# How a two-helix minibinder meets a phytoplasma effector

The starting design is a 67-residue minibinder whose two helices, joined by a loop, lie along the helices of its target, phytoplasmal effector causing phyllody 1 from Phytoplasma.

Target sequence: MTKKQLMLEQINSQQISLKLRLSQIKKPLKDSENDFETAISNSDGKKAKEIKELQERLIKEVNDILEELEKLREKEKLLNSI

Starting design: MSEEDEEQRLINELLKAVAERYKTVKKARKLIDKLAGSVDPETVALMREVVDEFEELADELEEILEN

Backbone model:
């Protein structure tokens, strides 16, 4: 196995892992929205704020995943350009 | 199918979730309006602020997914 092939396999493994995590974020985003509605209906402003903060962290994770996938695509493109 | 096709599929699913988030915001505002007469003003103000921030997060997610 060439050094180039090993690097491409490592890039592919990272891409698969990131796509899996991205698909896993959908459920907690949806579940926390239901919890948010419940907190508001209960007049629980503190809980609503906690849920909003959870969603903020999940959205930052989506951004981080998409940025890393873009970096890996650029690395893959450069590696294949020789 | 390419790796980019799977990523685009996941992005499209999240974009559908953005539309549902705006519906959640609208429902939450209606609930707060109904509760405002029976709940202390500081709690009402907190909840309105949090709903506004929740809407800003929906805008942020949409921008992330479209760029």
């Amino acid at each position: 196995m060439t050094k180039k092939q090993l690097m491409l396999e490592q890039i592919n493994s990272q891409q698969i892992s990131l796509k899996l995590r991205l698909s896993q974020i959908k459920k907690p985003l949806k579940d926390s929205e239901n919890d948010f509605e419940t907190a508001i209906s209960n007049s629980d402003g503190k809980k609503a704020k906690e849920i909003k903060e959870l969603q903020e962290r999940l959205i930052k994770e989506v951004n981080d995943i998409l940025e890393e996938l873009e970096k890996l695509r650029e690395k893959e493109k450069l590696l294949n350009s020789i | 199918m390419s790796e980019e096709d799977e990523e685009q599929r996941l992005i499209n699913e999240l974009l559908k979730a953005v539309a549902e988030r705006y519906k959640t915001v609208k429902k939450a505002r209606k609930l707060i309006d109904k509760l405002a007469g029976s709940v202390d003003p500081e709690t009402v103000a907190l909840m309105r602020e949090v709903v506004d921030e929740f809407e800003e997060l929906a805008d942020e997610l949409e921008e992330i997914l479209e760029n």

Near the binder's loop, Ala28, Leu31, Ile32 and Met47 gather around target Ile40. In the middle, binder Val50, Val51 and Phe54 cover target Phe36, and toward the binder's termini, leucines and isoleucines continue the nonpolar seam. Salt bridges line it, joining binder Glu7, Glu13, Arg21 and Glu53 to target Arg73, Lys26, Glu33 and Lys52, respectively.

All structures and outcomes here are predictions from models, and none has been checked by experiment. Each design makes one or two substitutions in the best binder so far, called the baseline, and is compared with it.

## The middle of the first helix

The first design makes the substitution Ala17Val, at a position where alanine only grazes target Glu33. The result is expected to be a stronger binder. Valine rests against target Lys26, Leu29 and Lys30, and binder Leu14 picks up target Val62, although Thr24 gives up a hydrogen bond to target Glu37. The extra methyl groups probably fill space beside the target's leucine and the hydrocarbon stems of its lysines. Val17 becomes part of the baseline.

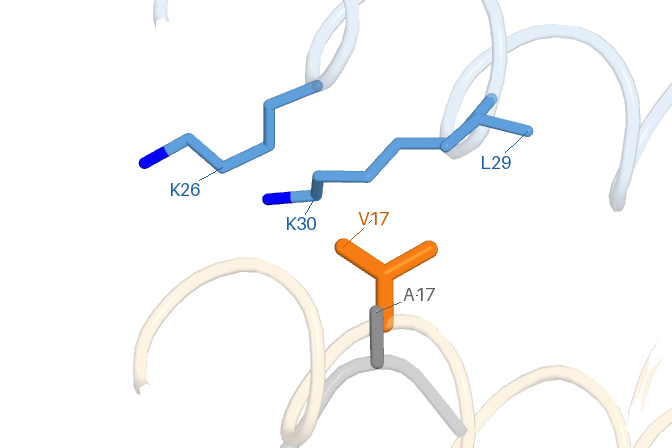
Ala17Val beside target Lys26, Leu29 and Lys30, with the old side chain in gray, the new one in orange and target residues in blue. These views use one predicted model apiece and draw its polar contacts as dashes; a bond that most other predictions lack is treated as absent in the text.

## Along the second helix and the charged rim

Met47Phe and Ile64Leu change opposite ends of the second helix. Met47 lies against target Ile40, Ser43 and Gly45, and Ile64 against target Asn63. The modelled interface deteriorates sharply. Leu64 keeps its partner, but Phe47 trades target Ile40 for Asp44, and binder Ile32 and Val39 lose target Ile40 and Ser43, respectively. A rigid ring may fit this corner less well than flexible methionine, though the two substitutions cannot be separated.

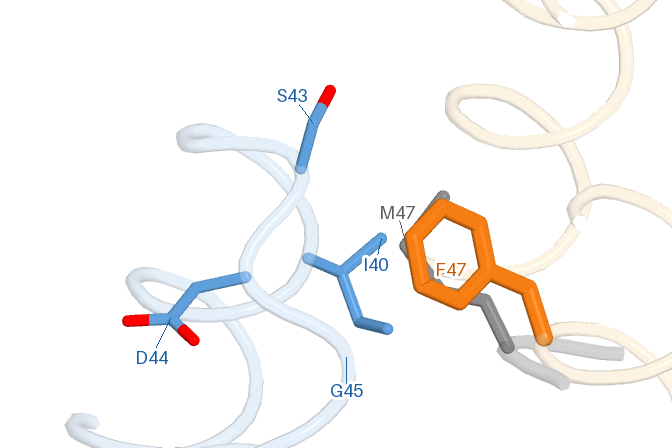
Met47Phe with target Ile40, Ser43, Asp44 and Gly45.

Lys27Glu and Glu53Arg reverse two charges. In the baseline, Lys27 touches target Glu37 and Glu53 pairs with target Lys52. This design is expected to be a much weaker binder. Glu27 has no lasting partner, while Arg53 stays against target Lys52 and forms a salt bridge with target Glu56. Each new side chain matches the charge of its predecessor's partner, so repulsion at either site could outweigh the new bridge.

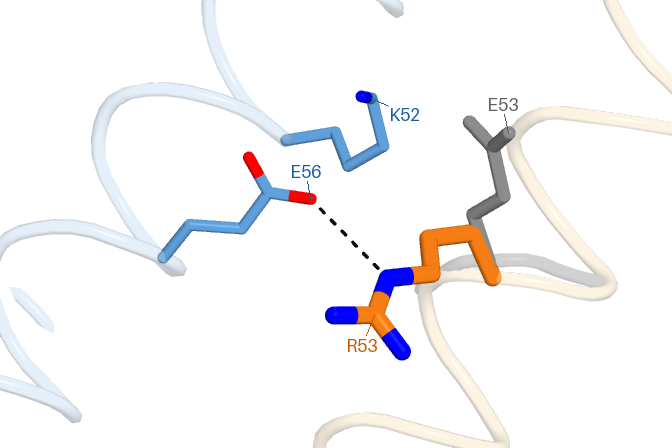
Glu53Arg with target Lys52 and Glu56.

Ile64Leu appears again, now with Glu13Met. The original residues touch target Asn63 and form a salt bridge with target Lys26, respectively. Here the modelled interface deteriorates. Leu64 extends its reach to target Val62 and Leu66, but binder Ile11 loses that same leucine. Met13 still lies along target Lys26 without pairing with its charge, and either loss might contribute.

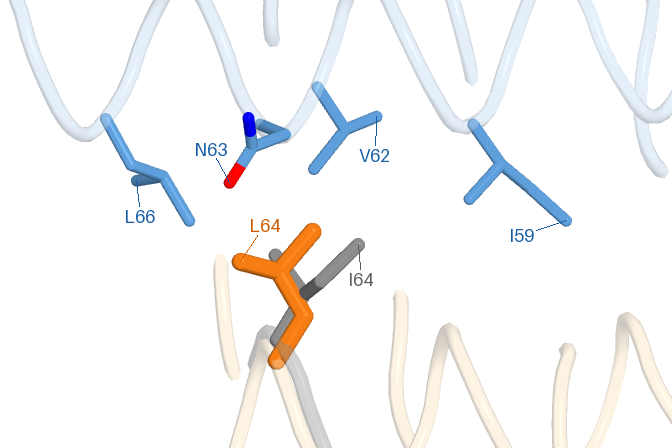
Ile64Leu with target Ile59, Val62, Asn63 and Leu66.

## The leucine seam and its neighbors

Glu4Asp and Leu10Phe sit early in the first helix, where Glu4 brushes target Arg73 and Leu10 covers target Lys19, Leu22 and Ser23. Predicted binding is essentially unchanged, and the baseline stays. Asp4 makes no consistent contact, and Phe10 keeps target Leu22 and Ser23 but not Lys19. The patch seems to accept a ring without rewarding it.

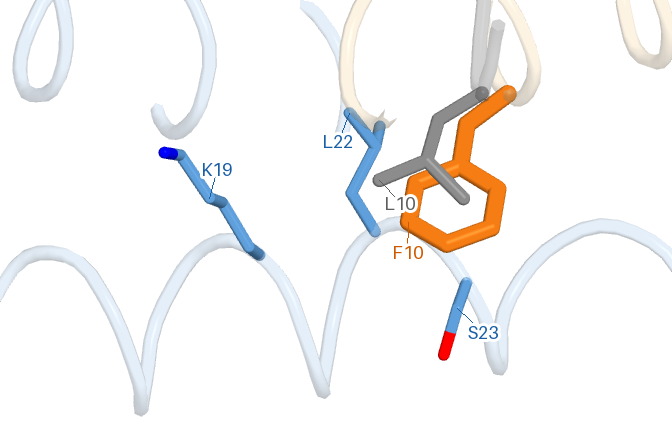
Leu10Phe with target Lys19, Leu22 and Ser23.

Leu35Ile and Leu57Ile swap two leucines for their isomer. Leu35 skims target Ile40, Ser41 and Ser43, whereas Leu57 nestles among target Lys52, Gln55, Glu56 and Ile59. A weaker binder is expected. Ile35 remains peripheral, Ile57 loses target Gln55, and binder Val50, Glu60 and Leu61 also shed contacts. Branching closer to the backbone may disturb how the second helix settles onto the target.

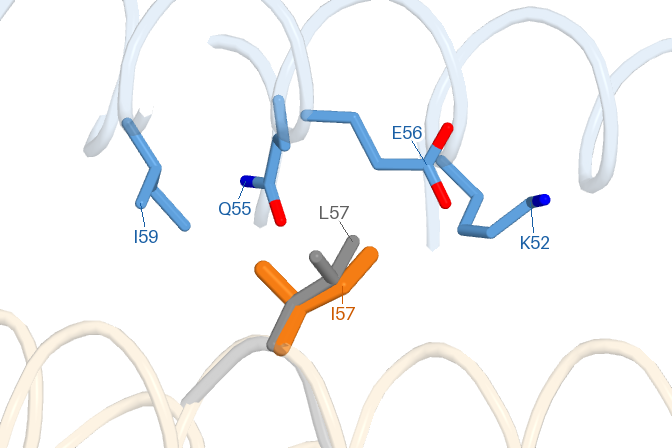
Leu57Ile with target Lys52, Gln55, Glu56 and Ile59.

Glu13Ile and Glu53His replace the glutamates that pair with target Lys26 and Lys52. The modelled interface deteriorates. Both new side chains still touch their lysines, but both salt bridges disappear. With no contacts gained elsewhere, the design plausibly gives up charge attraction and gets nothing in return.

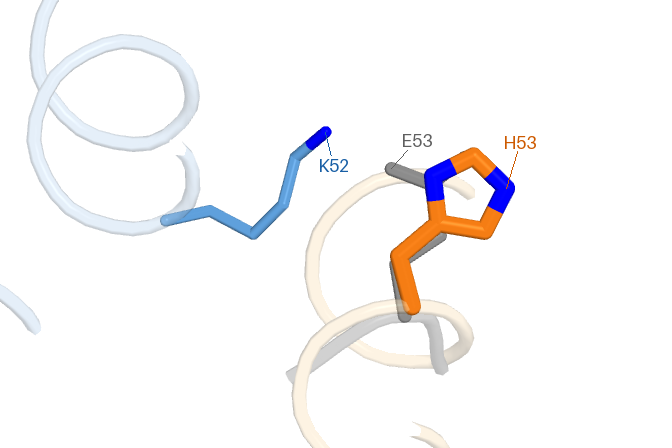
Glu53His with target Lys52.

## The two ends of the second helix

Leu46Ala and Met47Lys alter neighbors facing the target's loop. Leu46 leans on target Gly45, and Met47 on target Ile40, Ser43 and Gly45. The pair is expected to make a weaker binder. Ala46 falls out of steady contact, while Lys47 hydrogen-bonds to target Ser43 and the backbone of target Ile40. Binder Ala28 and Leu31 both lose that isoleucine, which suggests that the new polar bonds do not make up for a loosened nonpolar cluster.

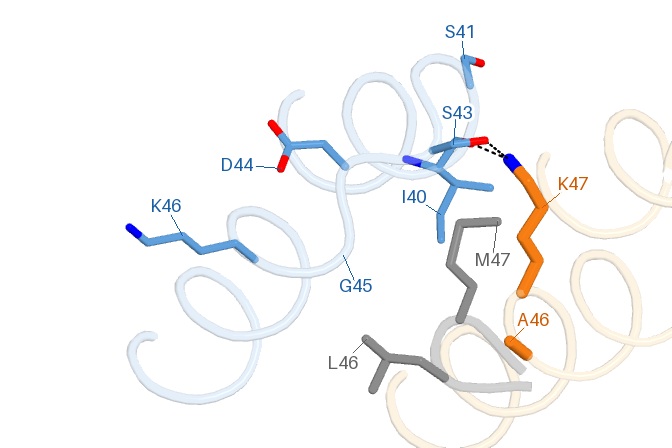
Met47Lys and Leu46Ala with target Ile40, Ser41, Ser43, Asp44, Gly45 and Lys46.

Leu61Glu puts a charge where leucine meets target Ile59 and Val62. With this single substitution, the modelled interface deteriorates. The binder adopts a different pose, in which Glu61 touches target Phe36, pairs with target Lys52 and hydrogen-bonds to target Gln55. Burying a carboxylate against nonpolar side chains is costly, which probably disfavors the original arrangement.

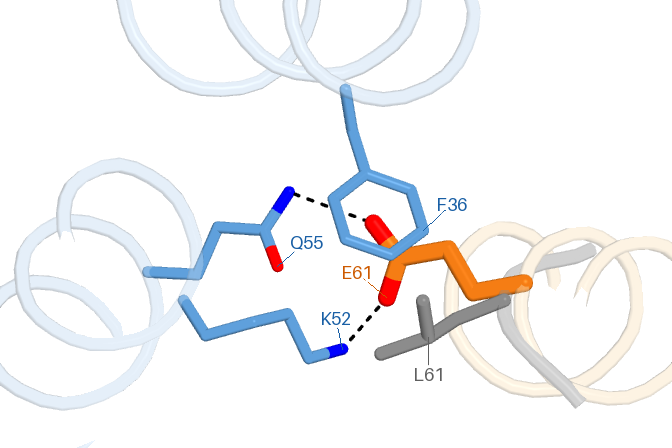
Leu61Glu with target Phe36, Lys52 and Gln55, the old binder superimposed on the new pose.

## Around target Leu22, Lys52 and Phe36

The next design combines Leu10Tyr, facing target Lys19, Leu22 and Ser23, with Glu53Gly, at the salt bridge to target Lys52. It is expected to be a far weaker binder. Tyr10 retains the leucine's partners, but Gly53 hardly reaches target Lys52, and binder Phe54 loses that lysine too. Glycine is the likelier cause, since it removes a side chain and tends to destabilize helices, but it is not tested alone.

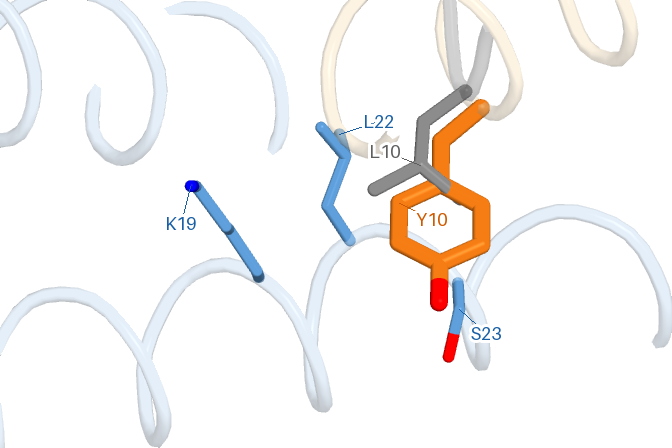
Leu10Tyr with target Lys19, Leu22 and Ser23.

Val51Ala trims a side chain that rests on target Phe36. The modelled interface holds about level, and the baseline keeps its valine. Ala51 only brushes the ring, while binder Ala28 comes into contact with it, perhaps making up the difference.

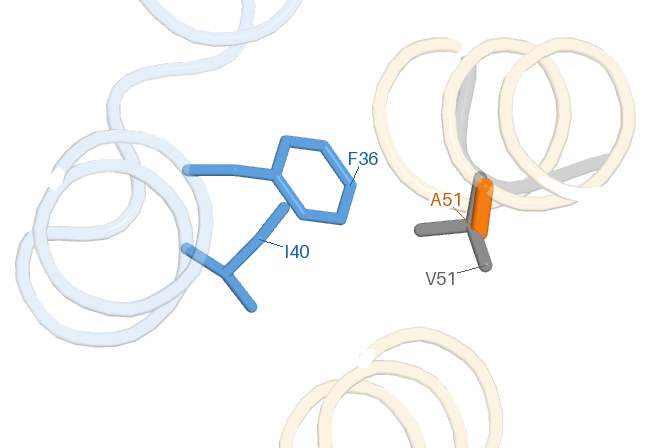
Val51Ala with target Phe36 and Ile40.

## Beside the target's loop

Thr43Val exchanges a hydroxyl for a methyl group on a binder residue that lightly touches target Ser43. Expected binding stays much the same, so the substitution is not kept. Val43 makes only glancing contact with target Ser43 and Gly45, and is probably too peripheral for its polarity to matter.

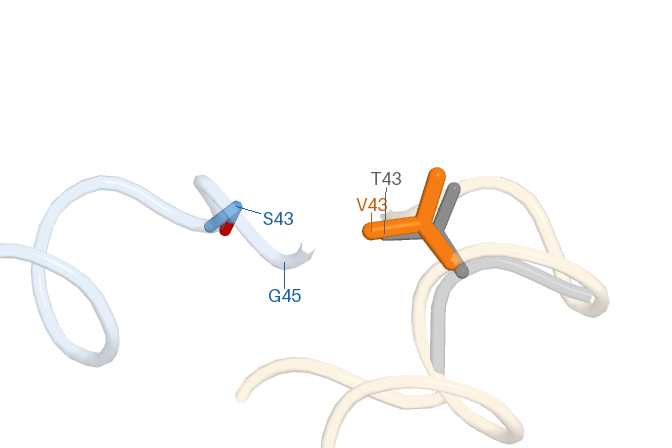
Binder Thr43Val with target Ser43 and Gly45.

## The inner face of the first helix

Leu14Glu and Arg21Ile come together. Leu14 sits against target Leu22, Lys26 and Val62, while Arg21 forms a salt bridge with target Glu33 and a hydrogen bond with target Gln55. The modelled interface deteriorates severely. The binder takes up another pose, with Glu14 at target Phe36 and Gln55, and Ile21 at target Ile59. The design puts charge on a largely nonpolar patch and removes it from a polar one, and either mismatch could explain the move.

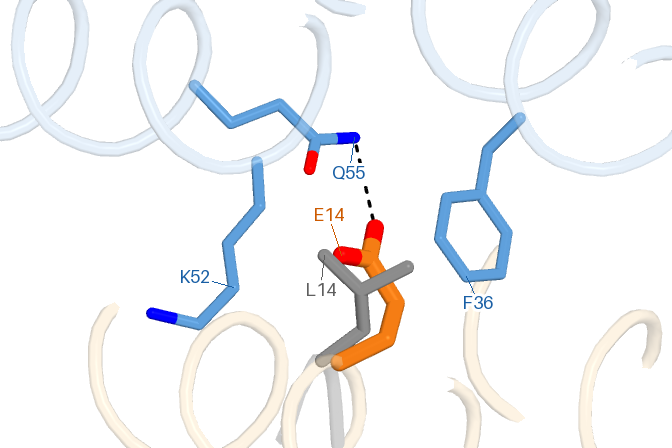
Leu14Glu with target Phe36, Lys52 and Gln55, the old binder superimposed on the new pose.

## Facing target Arg73 and Lys52

Glu7Ile and Glu53Trp make two acidic positions hydrophobic. Glu7 touches target Leu69 and pairs with target Arg73, and Glu53 pairs with target Lys52. A much weaker binder is expected. Ile7 contacts target Lys19 and Leu69, Trp53 spreads over target Lys49 and Lys52, and both salt bridges are gone. The added nonpolar contact apparently does not compensate, but this design alone cannot show which substitution costs more.

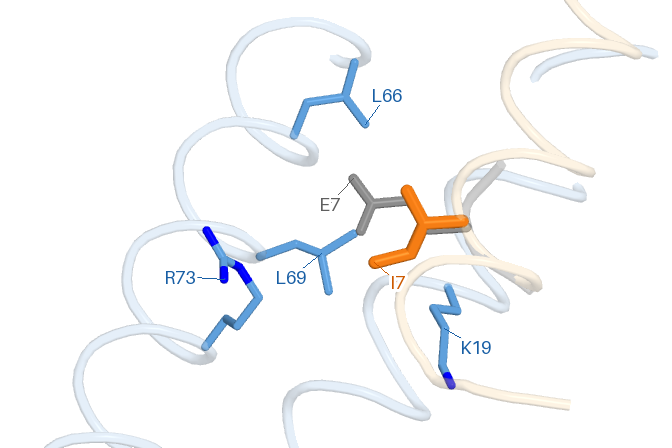
Glu7Ile with target Lys19, Leu66, Leu69 and Arg73.

Glu53Gln and Phe54Tyr change adjacent residues: the glutamate paired with target Lys52, and the ring lying among target Phe36, Lys52 and Gln55. The modelled interface improves. Gln53 stays against the lysine, with a hydrogen bond in place of the salt bridge. Tyr54 preserves the ring's contacts and adds a hydrogen bond to target Glu33. Gaining a polar partner while keeping the shape of both side chains is a plausible reason, though neither substitution can claim the credit alone. Both join Val17 in the baseline.

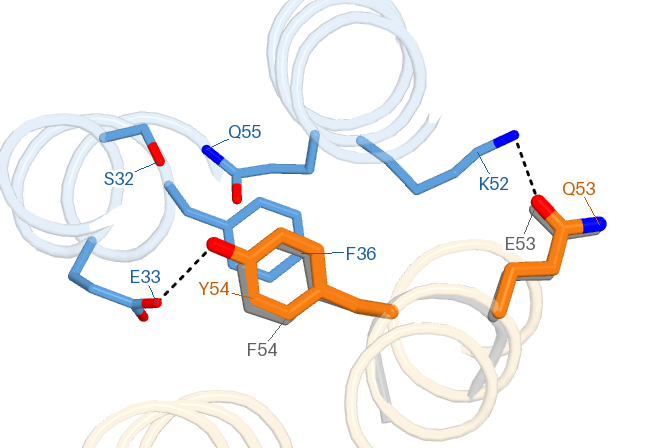
Phe54Tyr and Glu53Gln with target Ser32, Glu33, Phe36, Lys52 and Gln55.

On this baseline, Glu7Asp shortens the partner of target Arg73, and Leu61Lys replaces the leucine on target Ile59 and Val62. The design is expected to be a far weaker binder. It cannot be placed on the target with confidence, so there are no new contacts to interpret. Given the result for Leu61Glu, a charge at binder position 61 is a reasonable suspect.

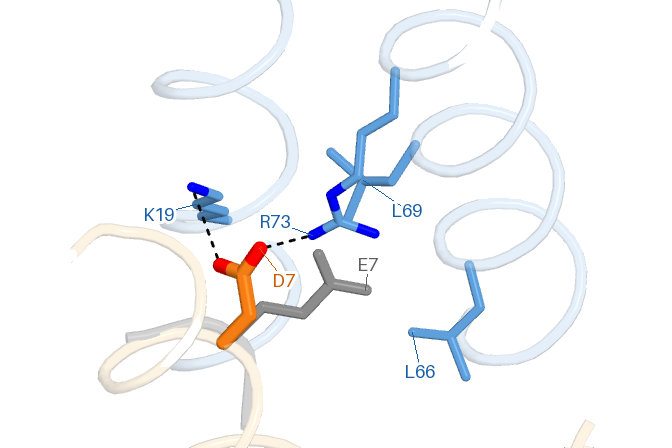
Glu7Asp with target Lys19, Leu66, Leu69 and Arg73.

Glu7Ile now comes by itself, again replacing the glutamate paired with target Arg73. The modelled interface neither improves nor deteriorates appreciably, and Glu7 stays. Ile7 meets target Lys19 and Leu69, while binder Glu4 and Glu6 form salt bridges with target Arg73 and Lys19, respectively. These neighbors seem to cover for the missing charge. That points to tryptophan as the main problem in the earlier pairing with Glu53Trp, although the baselines differ.

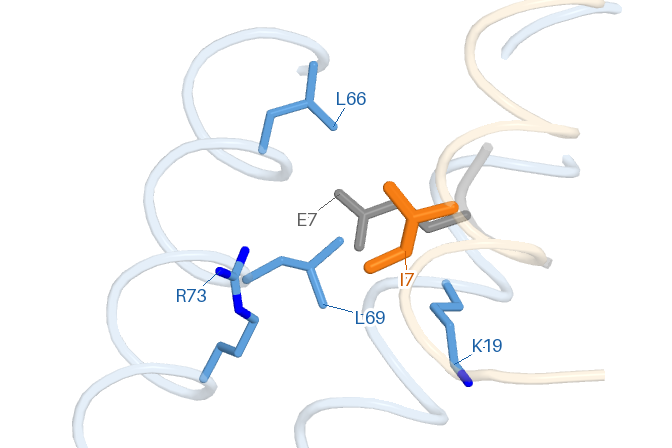
Glu7Ile among target Lys19, Leu66, Leu69 and Arg73.

## The edge at target Glu37

Lys27Arg keeps a positive charge at a position that, in this baseline, only just reaches target Glu37. Predicted binding is about the same, and the lysine is retained. Arg27 lies against the glutamate and forms a salt bridge with it, while binder Arg21 loses its packing against target Gln55. A bridge at the edge may be worth little because water competes for both charges.

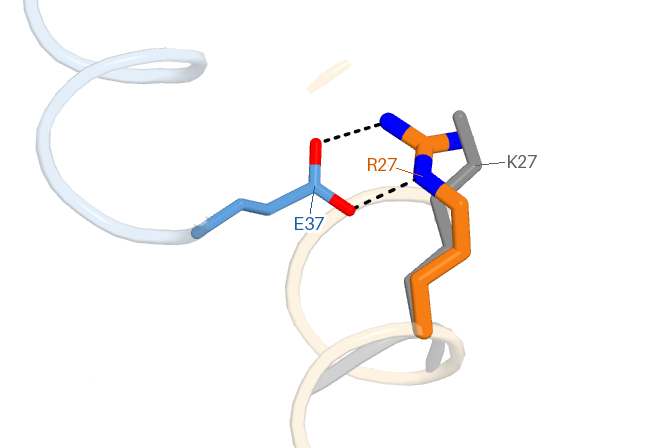
Lys27Arg with target Glu37.

## The whole interface

The best design carries Ala17Val, Glu53Gln and Phe54Tyr. It is expected to be a much stronger binder than the starting design, and its interface is modelled with confidence.

Final design: MSEEDEEQRLINELLKVVAERYKTVKKARKLIDKLAGSVDPETVALMREVVDQYEELADELEEILEN

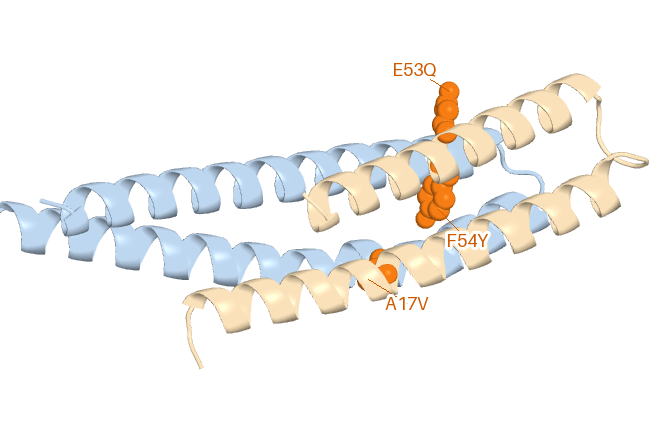
The final complex, with the target in pale blue, the binder in pale orange and the side chains that differ from the start as orange spheres.

The predictions favor a nonpolar seam of well-fitted side chains. On the binder's first helix, that means Leu10 and Leu14 over target Leu22, and valine rather than alanine at position 17. On the second, it means Leu57 and Leu61 over target Ile59, with Met47 joining Ala28, Leu31 and Ile32 around target Ile40. In the center, binder Val50 and Tyr54 cover target Phe36, and the favored pairing of Tyr54 with Gln53 supplies hydrogen bonds to target Glu33 and Lys52. The best design also keeps acidic Glu13 opposite target Lys26 and basic Arg21 opposite target Glu33.

The clearest thing to avoid is a charge at binder position 61. Paired substitutions argue, less directly, against charge at 14, lysine or phenylalanine at 47, isoleucine at 57, nonpolar residues at 13 and 21, and glycine, arginine or a ring at 53. Binder positions 4, 7, 10, 27, 43 and 51 each tolerate at least one substitution without a clear gain. Overall, the predictions favor small additions that fill space or reach a polar partner while leaving the nonpolar seam intact.